# Substitutions in a minibinder against a DUF302 protein

A single tryptophan marks the binding site on this DUF302 domain-containing protein from Chloroflexota, amid a largely helical surface of nonpolar and charged side chains. The binder has 67 residues in three helices.

Target: MFNEQVESLRSLHITHFTVEHVVVPSRYSFEEIITALEARVGVYGNWEIIPHQLAASKASWEDVSEKITPLIGESGFTTFVKMEQGLLLSLTGKPKRIVQYVLGNPMIGVMMIEEVPEAGLYIPPKLLVYEDYDRRAFVSYDRTASLLSQYQNEQLTQIAKLVDHKLDELAKAVTGNDIIATNDSGIN

Starting binder: LSIPENMDMIVDNIGLPTKDELRNLIVELGRLEDAGASDAQLAAFTAKNEALIAKGKIRMAAYRARR

Modelled complex:
Amino acid sequence: MFNEQVESLRSLHITHFTVEHVVVPSRYSFEEIITALEARVGVYGNWEIIPHQLAASKASWEDVSEKITPLIGESGFTTFVKMEQGLLLSLTGKPKRIVQYVLGNPMIGVMMIEEVPEAGLYIPPKLLVYEDYDRRAFVSYDRTASLLSQYQNEQLTQIAKLVDHKLDELAKAVTGNDIIATNDSGIN
Amino acid sequence: LSIPENMDMIVDNIGLPTKDELRNLIVELGRLEDAGASDAQLAAFTAKNEALIAKGKIRMAAYRARR
Repeated sequence: MFNEQVESLRSLHITHFTVEHVVVPSRYSFEEIITALEARVGVYGNWEIIPHQLAASKASWEDVSEKITPLIGESGFTTFVKMEQGLLLSLTGKPKRIVQYVLGNPMIGVMMIEEVPEAGLYIPPKLLVYEDYDRRAFVSYDRTASLLSQYQNEQLTQIAKLVDHKLDELAKAVTGNDIIATNDSGIN
Repeated sequence: LSIPENMDMIVDNIGLPTKDELRNLIVELGRLEDAGASDAQLAAFTAKNEALIAKGKIRMAAYRARR
């Protein structure tokens, strides 16, 4: 039994699961999406500065809330990273504008990681704003609940659904379109 | 309030209840959604949380005014 447990910990385990991949075509231009998105999300800054300060002061949940809440935009999110992936692409012969936002609410993130530490692989969520070669603009993300339901934890899944509600609302607001579920057809 | 409106209410009040209270609110609403709760059940959930909603609005207005 003891040796079997050690043997199991050395094994490579691969699992497969299904995610909900969302792509929302925009009625607005790339620039208009960026403007609308950045008006709706806050700016967190360097990921580690605020958590180090709060941990060093042994902050209460209430203290964390007072520090974080002013940084949250009307969408319910703050931005941790804005990655302009298109900058190096502009040096090729086929430039496209592509921005990845890493965004969320650290207080929600703590509640999720507390349930399942591995959830930290998938949170904070990422949202992509991009153009295709016809200059049509899109917003894309994977729904957090679909990524995290694999852990079969009710509290984690319900918190992730809350995050997805706000991601969906943000995507609809900045694109001017609804999100239409497809039954795995891929034809929209 | 509908399910999405209650979700917005919870997000607006993050940090006001204790962390455990917030988690329980989220799970309770999620169970109502999963069960296909009636409008009356959702109204009862909303009414039960009316004091928190009011406090959250005041708190968020104060934070936004400092911007």

Every structure and effect on binding here is a computed prediction, with nothing measured. Each step substitutes binder residues in the current lead, initially the starting binder.

## Step 1: I14->F/L22->I/R23->P

I14 in helix 1 rests on target M107 and I108. In helix 2, L22 meets target M111, while R23 engages target E114, E115 and Q155. Predicted verdict: a large loss. All three new residues contact target M111, but the R23 salt bridges vanish. Proline may also distort the helix, though the substitutions are not tested separately.

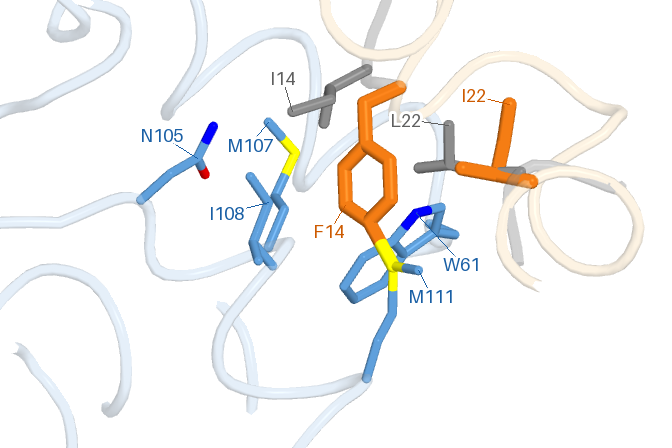
I14->F/L22->I near target M107, I108 and M111, with old side chains gray, new ones orange and target residues blue. Here and below, any dashes link polar atoms that lie close in one sampled model; the text goes by what most predictions agree on, which may be fewer bonds.

## Step 2: P4->G/I14->H/G15->S

In helix 1, the P4 backbone hydrogen-bonds to target H165, I14 covers target M107 and I108, and G15 grazes the site. Together, the substitutions are predicted to impair binding severely. No reliable pose emerges. A more flexible helix and a polar histidine facing nonpolar surface could both contribute.

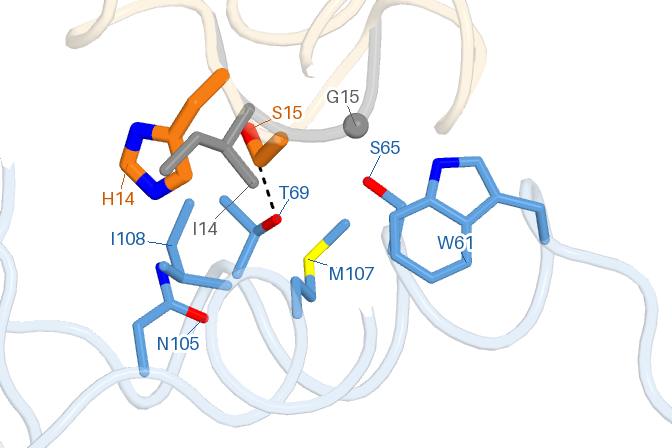
I14->H/G15->S near target W61, S65, M107 and I108.

## Step 3: P4->A

P4 reaches target H165 through its backbone. The modeled complex suggests that alanine leaves binding essentially unchanged. The hydrogen bond persists, so the proline ring seems dispensable. The lead keeps P4.

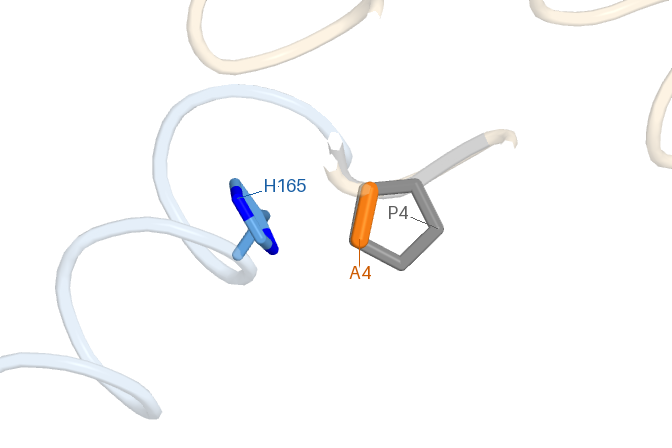
P4->A beside target H165.

## Step 4: G30->D/R31->L/R59->E

In helix 2, G30 skims target Q158 and R31 pairs with target E154; R59 in helix 3 brushes target S65, E66 and T69. Checked in silico, this looks like a major downgrade. Placement becomes uncertain, perhaps because removing two positive charges and adding two negative ones suits these acidic patches poorly.

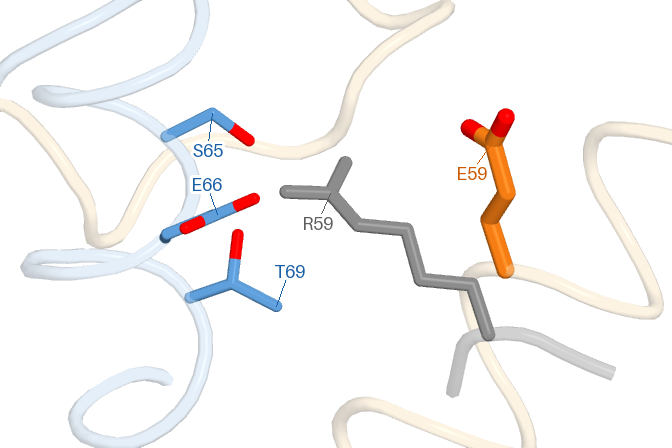
R59->E near target S65, E66 and T69, overlaid on the earlier pose.

## Step 5: R23->K

R23 forms salt bridges with target E114 and E115 and a hydrogen bond with Q155. With lysine, predicted association is on par with the current lead, which stands. K23 keeps both bridges and trades target Q155 for M111 and I159, suggesting that positive charge is the useful feature.

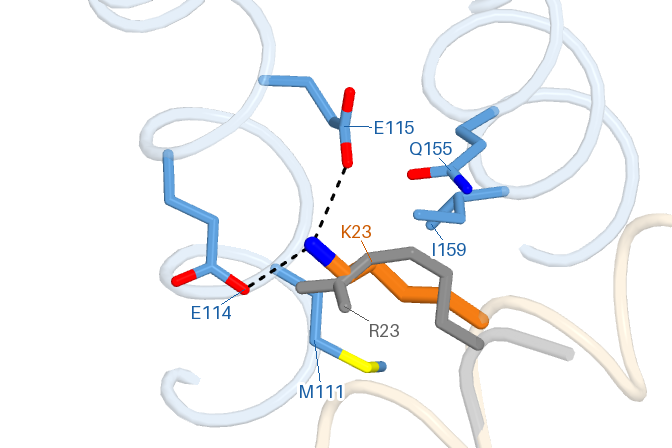
R23->K among target M111, E114, E115, Q155 and I159.

## Step 6: G30->S

G30 lies just within reach of target Q158. Computed verdict: a large loss. Serine hydrogen-bonds to that glutamine, but binder V11 loses target L162. Even a small side chain may prevent helix 2 from seating closely, outweighing the new bonds.

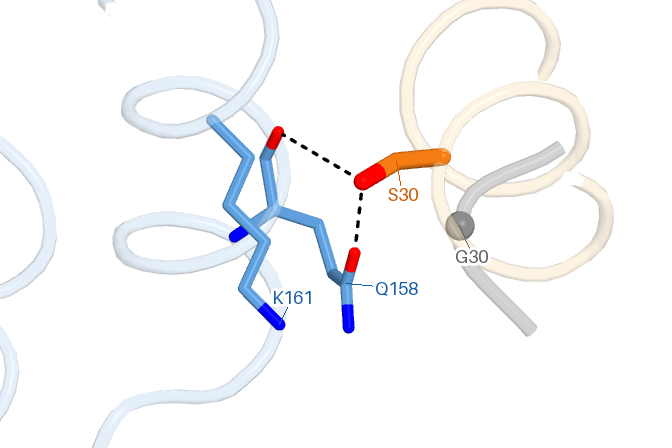
G30->S beside target Q158 and K161.

## Step 7: V27->R/R59->S/Y63->H

V27 in helix 2 contacts target Q155. In helix 3, R59 is peripheral and Y63 lies across target E66, T69 and P70. Introducing this set is expected to impair binding sharply. Without a dependable pose, contacts cannot identify the cause.

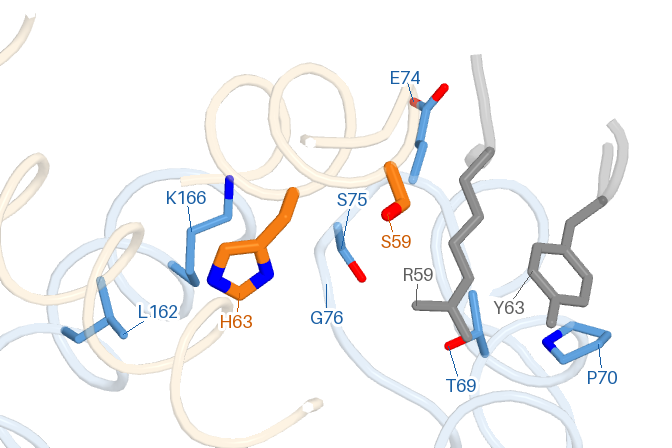
Y63->H/R59->S overlaid on the earlier pose, with target T69, P70 and E74.

## Step 8: M7->G

M7 in helix 1 nestles against target L162 and H165. Modeling suggests that glycine greatly loosens binding. The binder finds no convincing placement, plausibly because glycine removes nonpolar packing and destabilizes the helix.

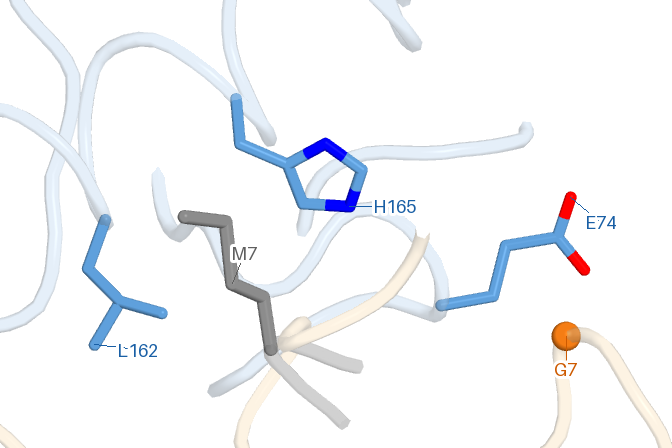
M7->G near target L162 and H165, overlaid on the earlier pose.

## Step 9: K19->E

K19 in helix 2 runs along target W61 and M111 and pairs with E114. In silico, glutamate looks like a severe downgrade. The complex is unresolved; charge reversal probably turns attraction to target E114 into repulsion.

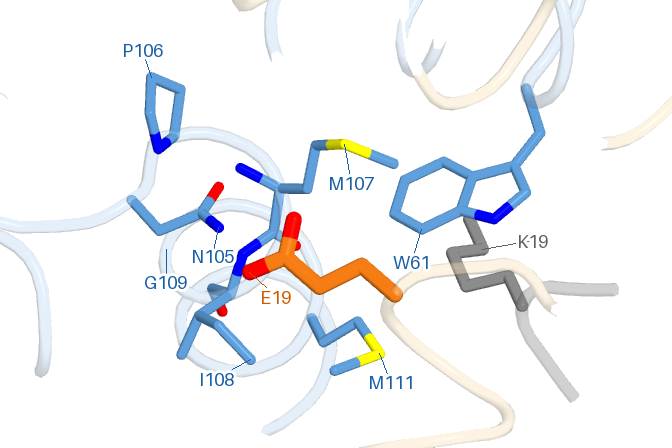
K19->E near target W61 and M111, overlaid on the earlier pose.

## Step 10: R67->Y

The terminal R67 hydrogen-bonds to the backbone of target P70. With tyrosine, modeled association roughly matches the current lead. Y67 makes no lasting contact, so that bond appears to add little. The lead keeps R67.

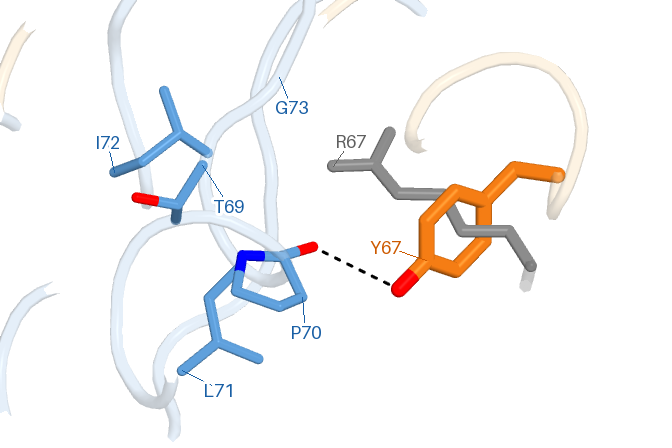
R67->Y near target T69, P70 and L71.

## Step 11: R59->L

R59 only brushes target S65, E66 and T69. Predicted verdict: a loss. Leucine finds no stable partner, and other contacts shift, with binder Y63 moving from target P70 to S65. Arginine may supply longer-range attraction to this acidic region.

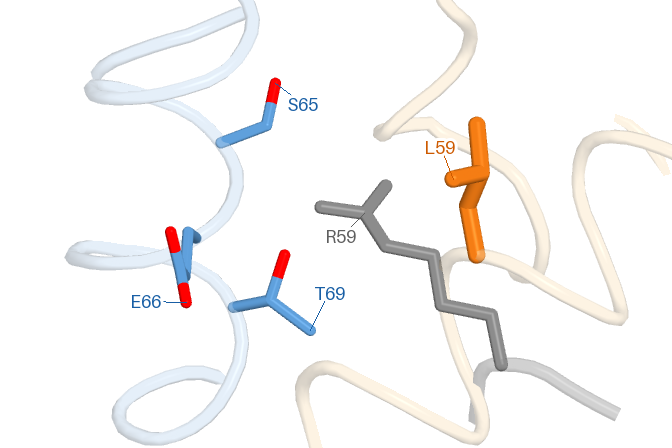
R59->L near target S65, E66 and T69.

## Step 12: D8->K/R59->M/Y63->T

D8 in helix 1 bonds with target H165 and K166, while R59 skirts the target E66 and T69 patch that Y63 covers. These substitutions are predicted to impair binding heavily. No trustworthy pose results. Repulsion between binder K8 and target K166 is one possible cause, lost aromatic packing another.

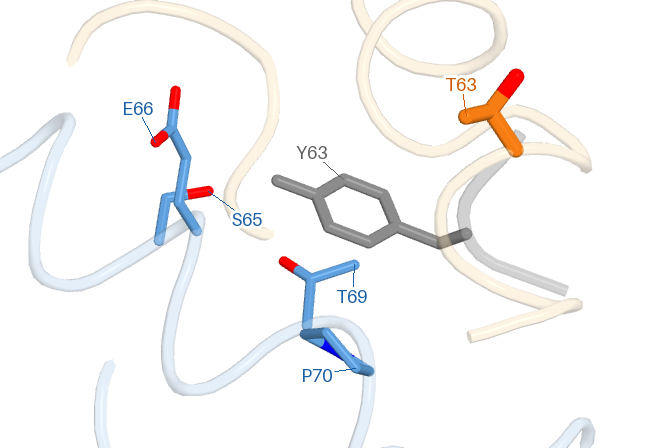
Y63->T near target E66, T69 and P70, overlaid on the earlier pose.

## Step 13: P4->E

The current lead is still the starting binder, whose P4 backbone bonds to target H165. The modeled complex suggests that glutamate tightens binding, and this variant becomes the lead.

E4 sits near the like-charged target E169, so its own contacts do not explain the gain. A subtle reseating might: binder I14, L16 and V27 gain contacts with target S65, E62 and Q158, respectively, although D8, V11 and K19 give up contacts.

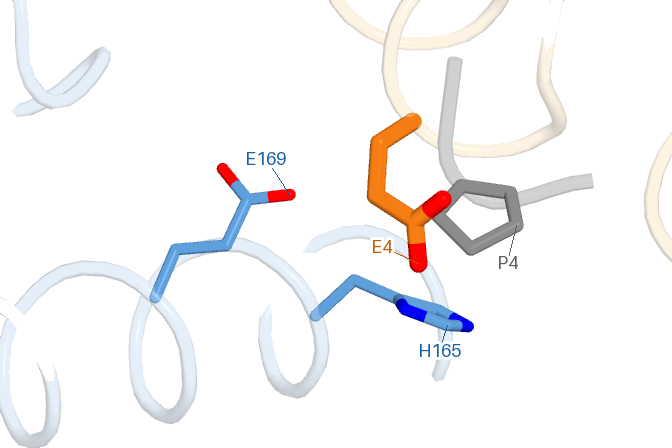
P4->E beside target H165 and E169.

## Step 14: M7->N

M7 leans on target L162 and H165. With asparagine, predicted association is strongly disfavored relative to the current lead. N7 touches the same partners, while binder R23 loses its bridge to target E115. Alongside the glycine result, this suggests that the position needs nonpolar bulk.

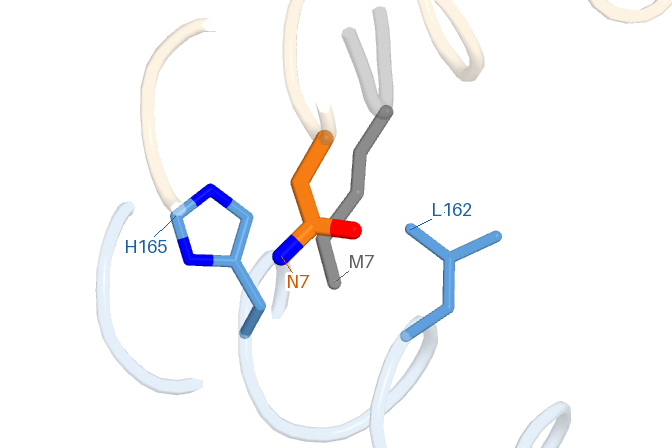
M7->N against target L162 and H165.

## Step 15: P17->F/M60->K/Y63->W

Loop residue P17 has no regular partner. In helix 3, M60 touches target T69, and Y63 contacts target E66, T69 and P70. Checked in silico, the trio looks like an upgrade and joins E4 in the lead.

The F17 backbone hydrogen-bonds to target W61. K60 hydrogen-bonds to target S65 and forms a salt bridge with E66, while W63 settles on target E62 and D63. Helix 3 may now complement this acidic stretch better, but no single substitution can take the credit.

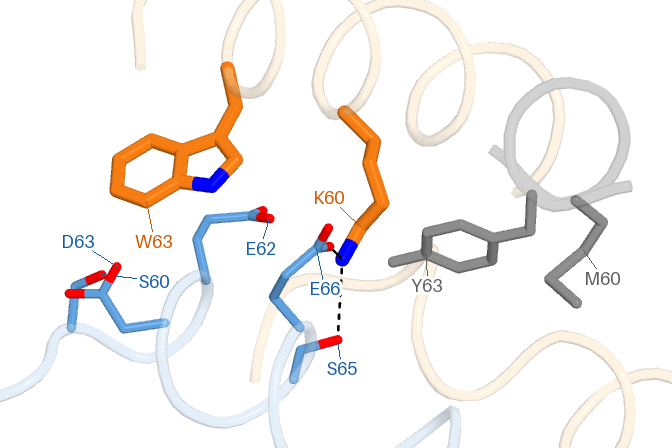
Y63->W/M60->K near target E62, D63, S65 and E66, with the old binder overlaid on the new pose.

## Step 16: G15->E/I26->E/R31->S

G15 grazes target S65, T69 and M107. In helix 2, I26 covers target I159 and L162, and R31 pairs with target E154. Computed verdict: a loss, leaving the lead unchanged. E15 reaches target T69, but E26 puts charge against nonpolar residues and S31 loses the salt bridge. Either could be costly.

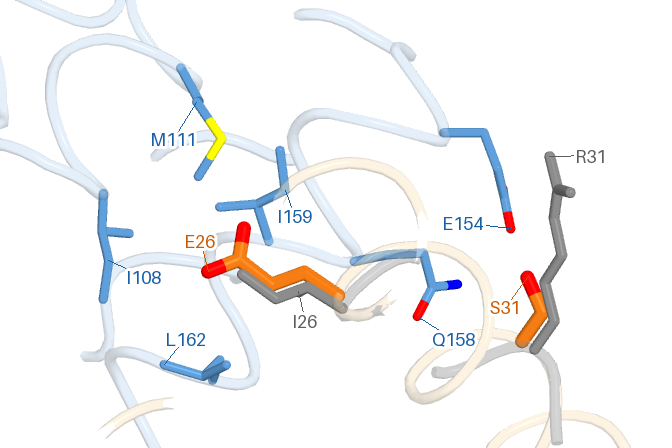
I26->E/R31->S near target E154, Q158, I159 and L162.

## Step 17: N24->D

N24 in helix 2 has no consistent target contact. Introducing aspartate has no appreciable predicted effect on binding. D24 also stays clear, which probably explains why its charge is tolerated. The lead keeps N24.

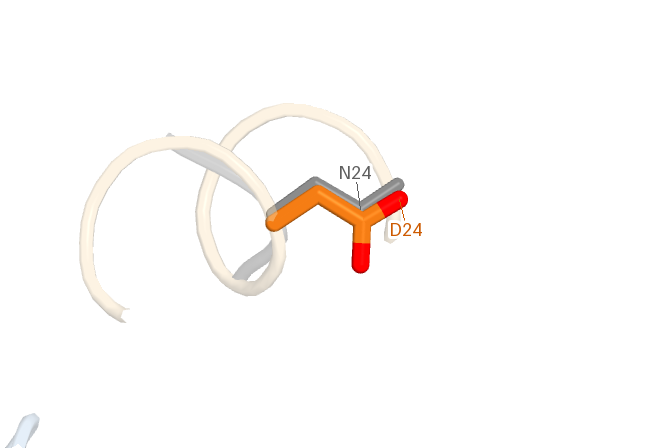
N24->D, with no target residue close enough to draw.

## Step 18: L52->I

L52 in helix 3 sits outside the interface. The modeled complex suggests that isoleucine leaves binding about the same. I52 likewise has no target partner, as expected of a conservative swap here, and is not carried forward.

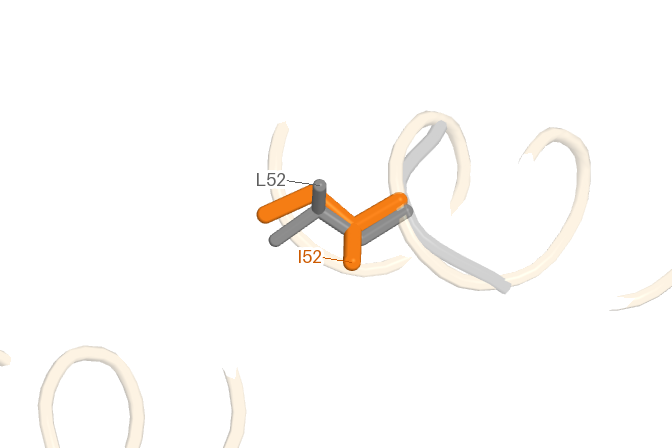
L52->I, with no target residue within drawing range.

## The final design and what the target wants

The best design carries P4->E/P17->F/M60->K/Y63->W. Its interface is modeled with confidence, and its predicted binding is far better than the starting binder's.

Final binder: LSIEENMDMIVDNIGLFTKDELRNLIVELGRLEDAGASDAQLAAFTAKNEALIAKGKIRKAAWRARR

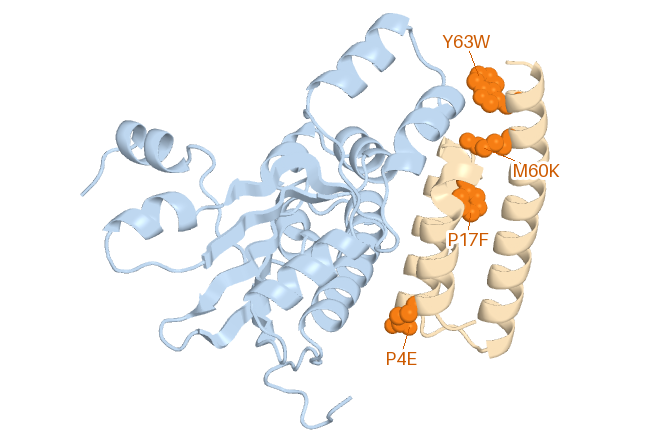
The final complex, with the target pale blue, the binder pale orange and substituted side chains as orange spheres.

The predictions favor a nonpolar center: binder M7, V11 and I26 around target L162, and binder I14 and L22 over target M107, I108 and M111. Of these, only M7 is tested alone, and neither glycine nor asparagine replaces it.

Around that center, they favor complementary charge. Binder K19 and either arginine or lysine at 23 serve the target's E114/E115 patch, while binder R59 and K60 end up paired with target E62 and E66. Binder D8, R31 and D34 meet target K166, E154 and K161, respectively. F17, K60 and W63 are supported only as a set, and E4 is favored without a clear contact explanation.

The predictions argue against reversing the charge at binder position 19, replacing R59 with leucine, or enlarging G30 even to serine. Combined substitutions also cast doubt on proline at 23 and glutamate at 26. Positions 24, 52 and 67 tolerate the replacements tried. Extra hydrogen bonds alone do not ensure better predicted binding: close fit and matching charge appear to matter more.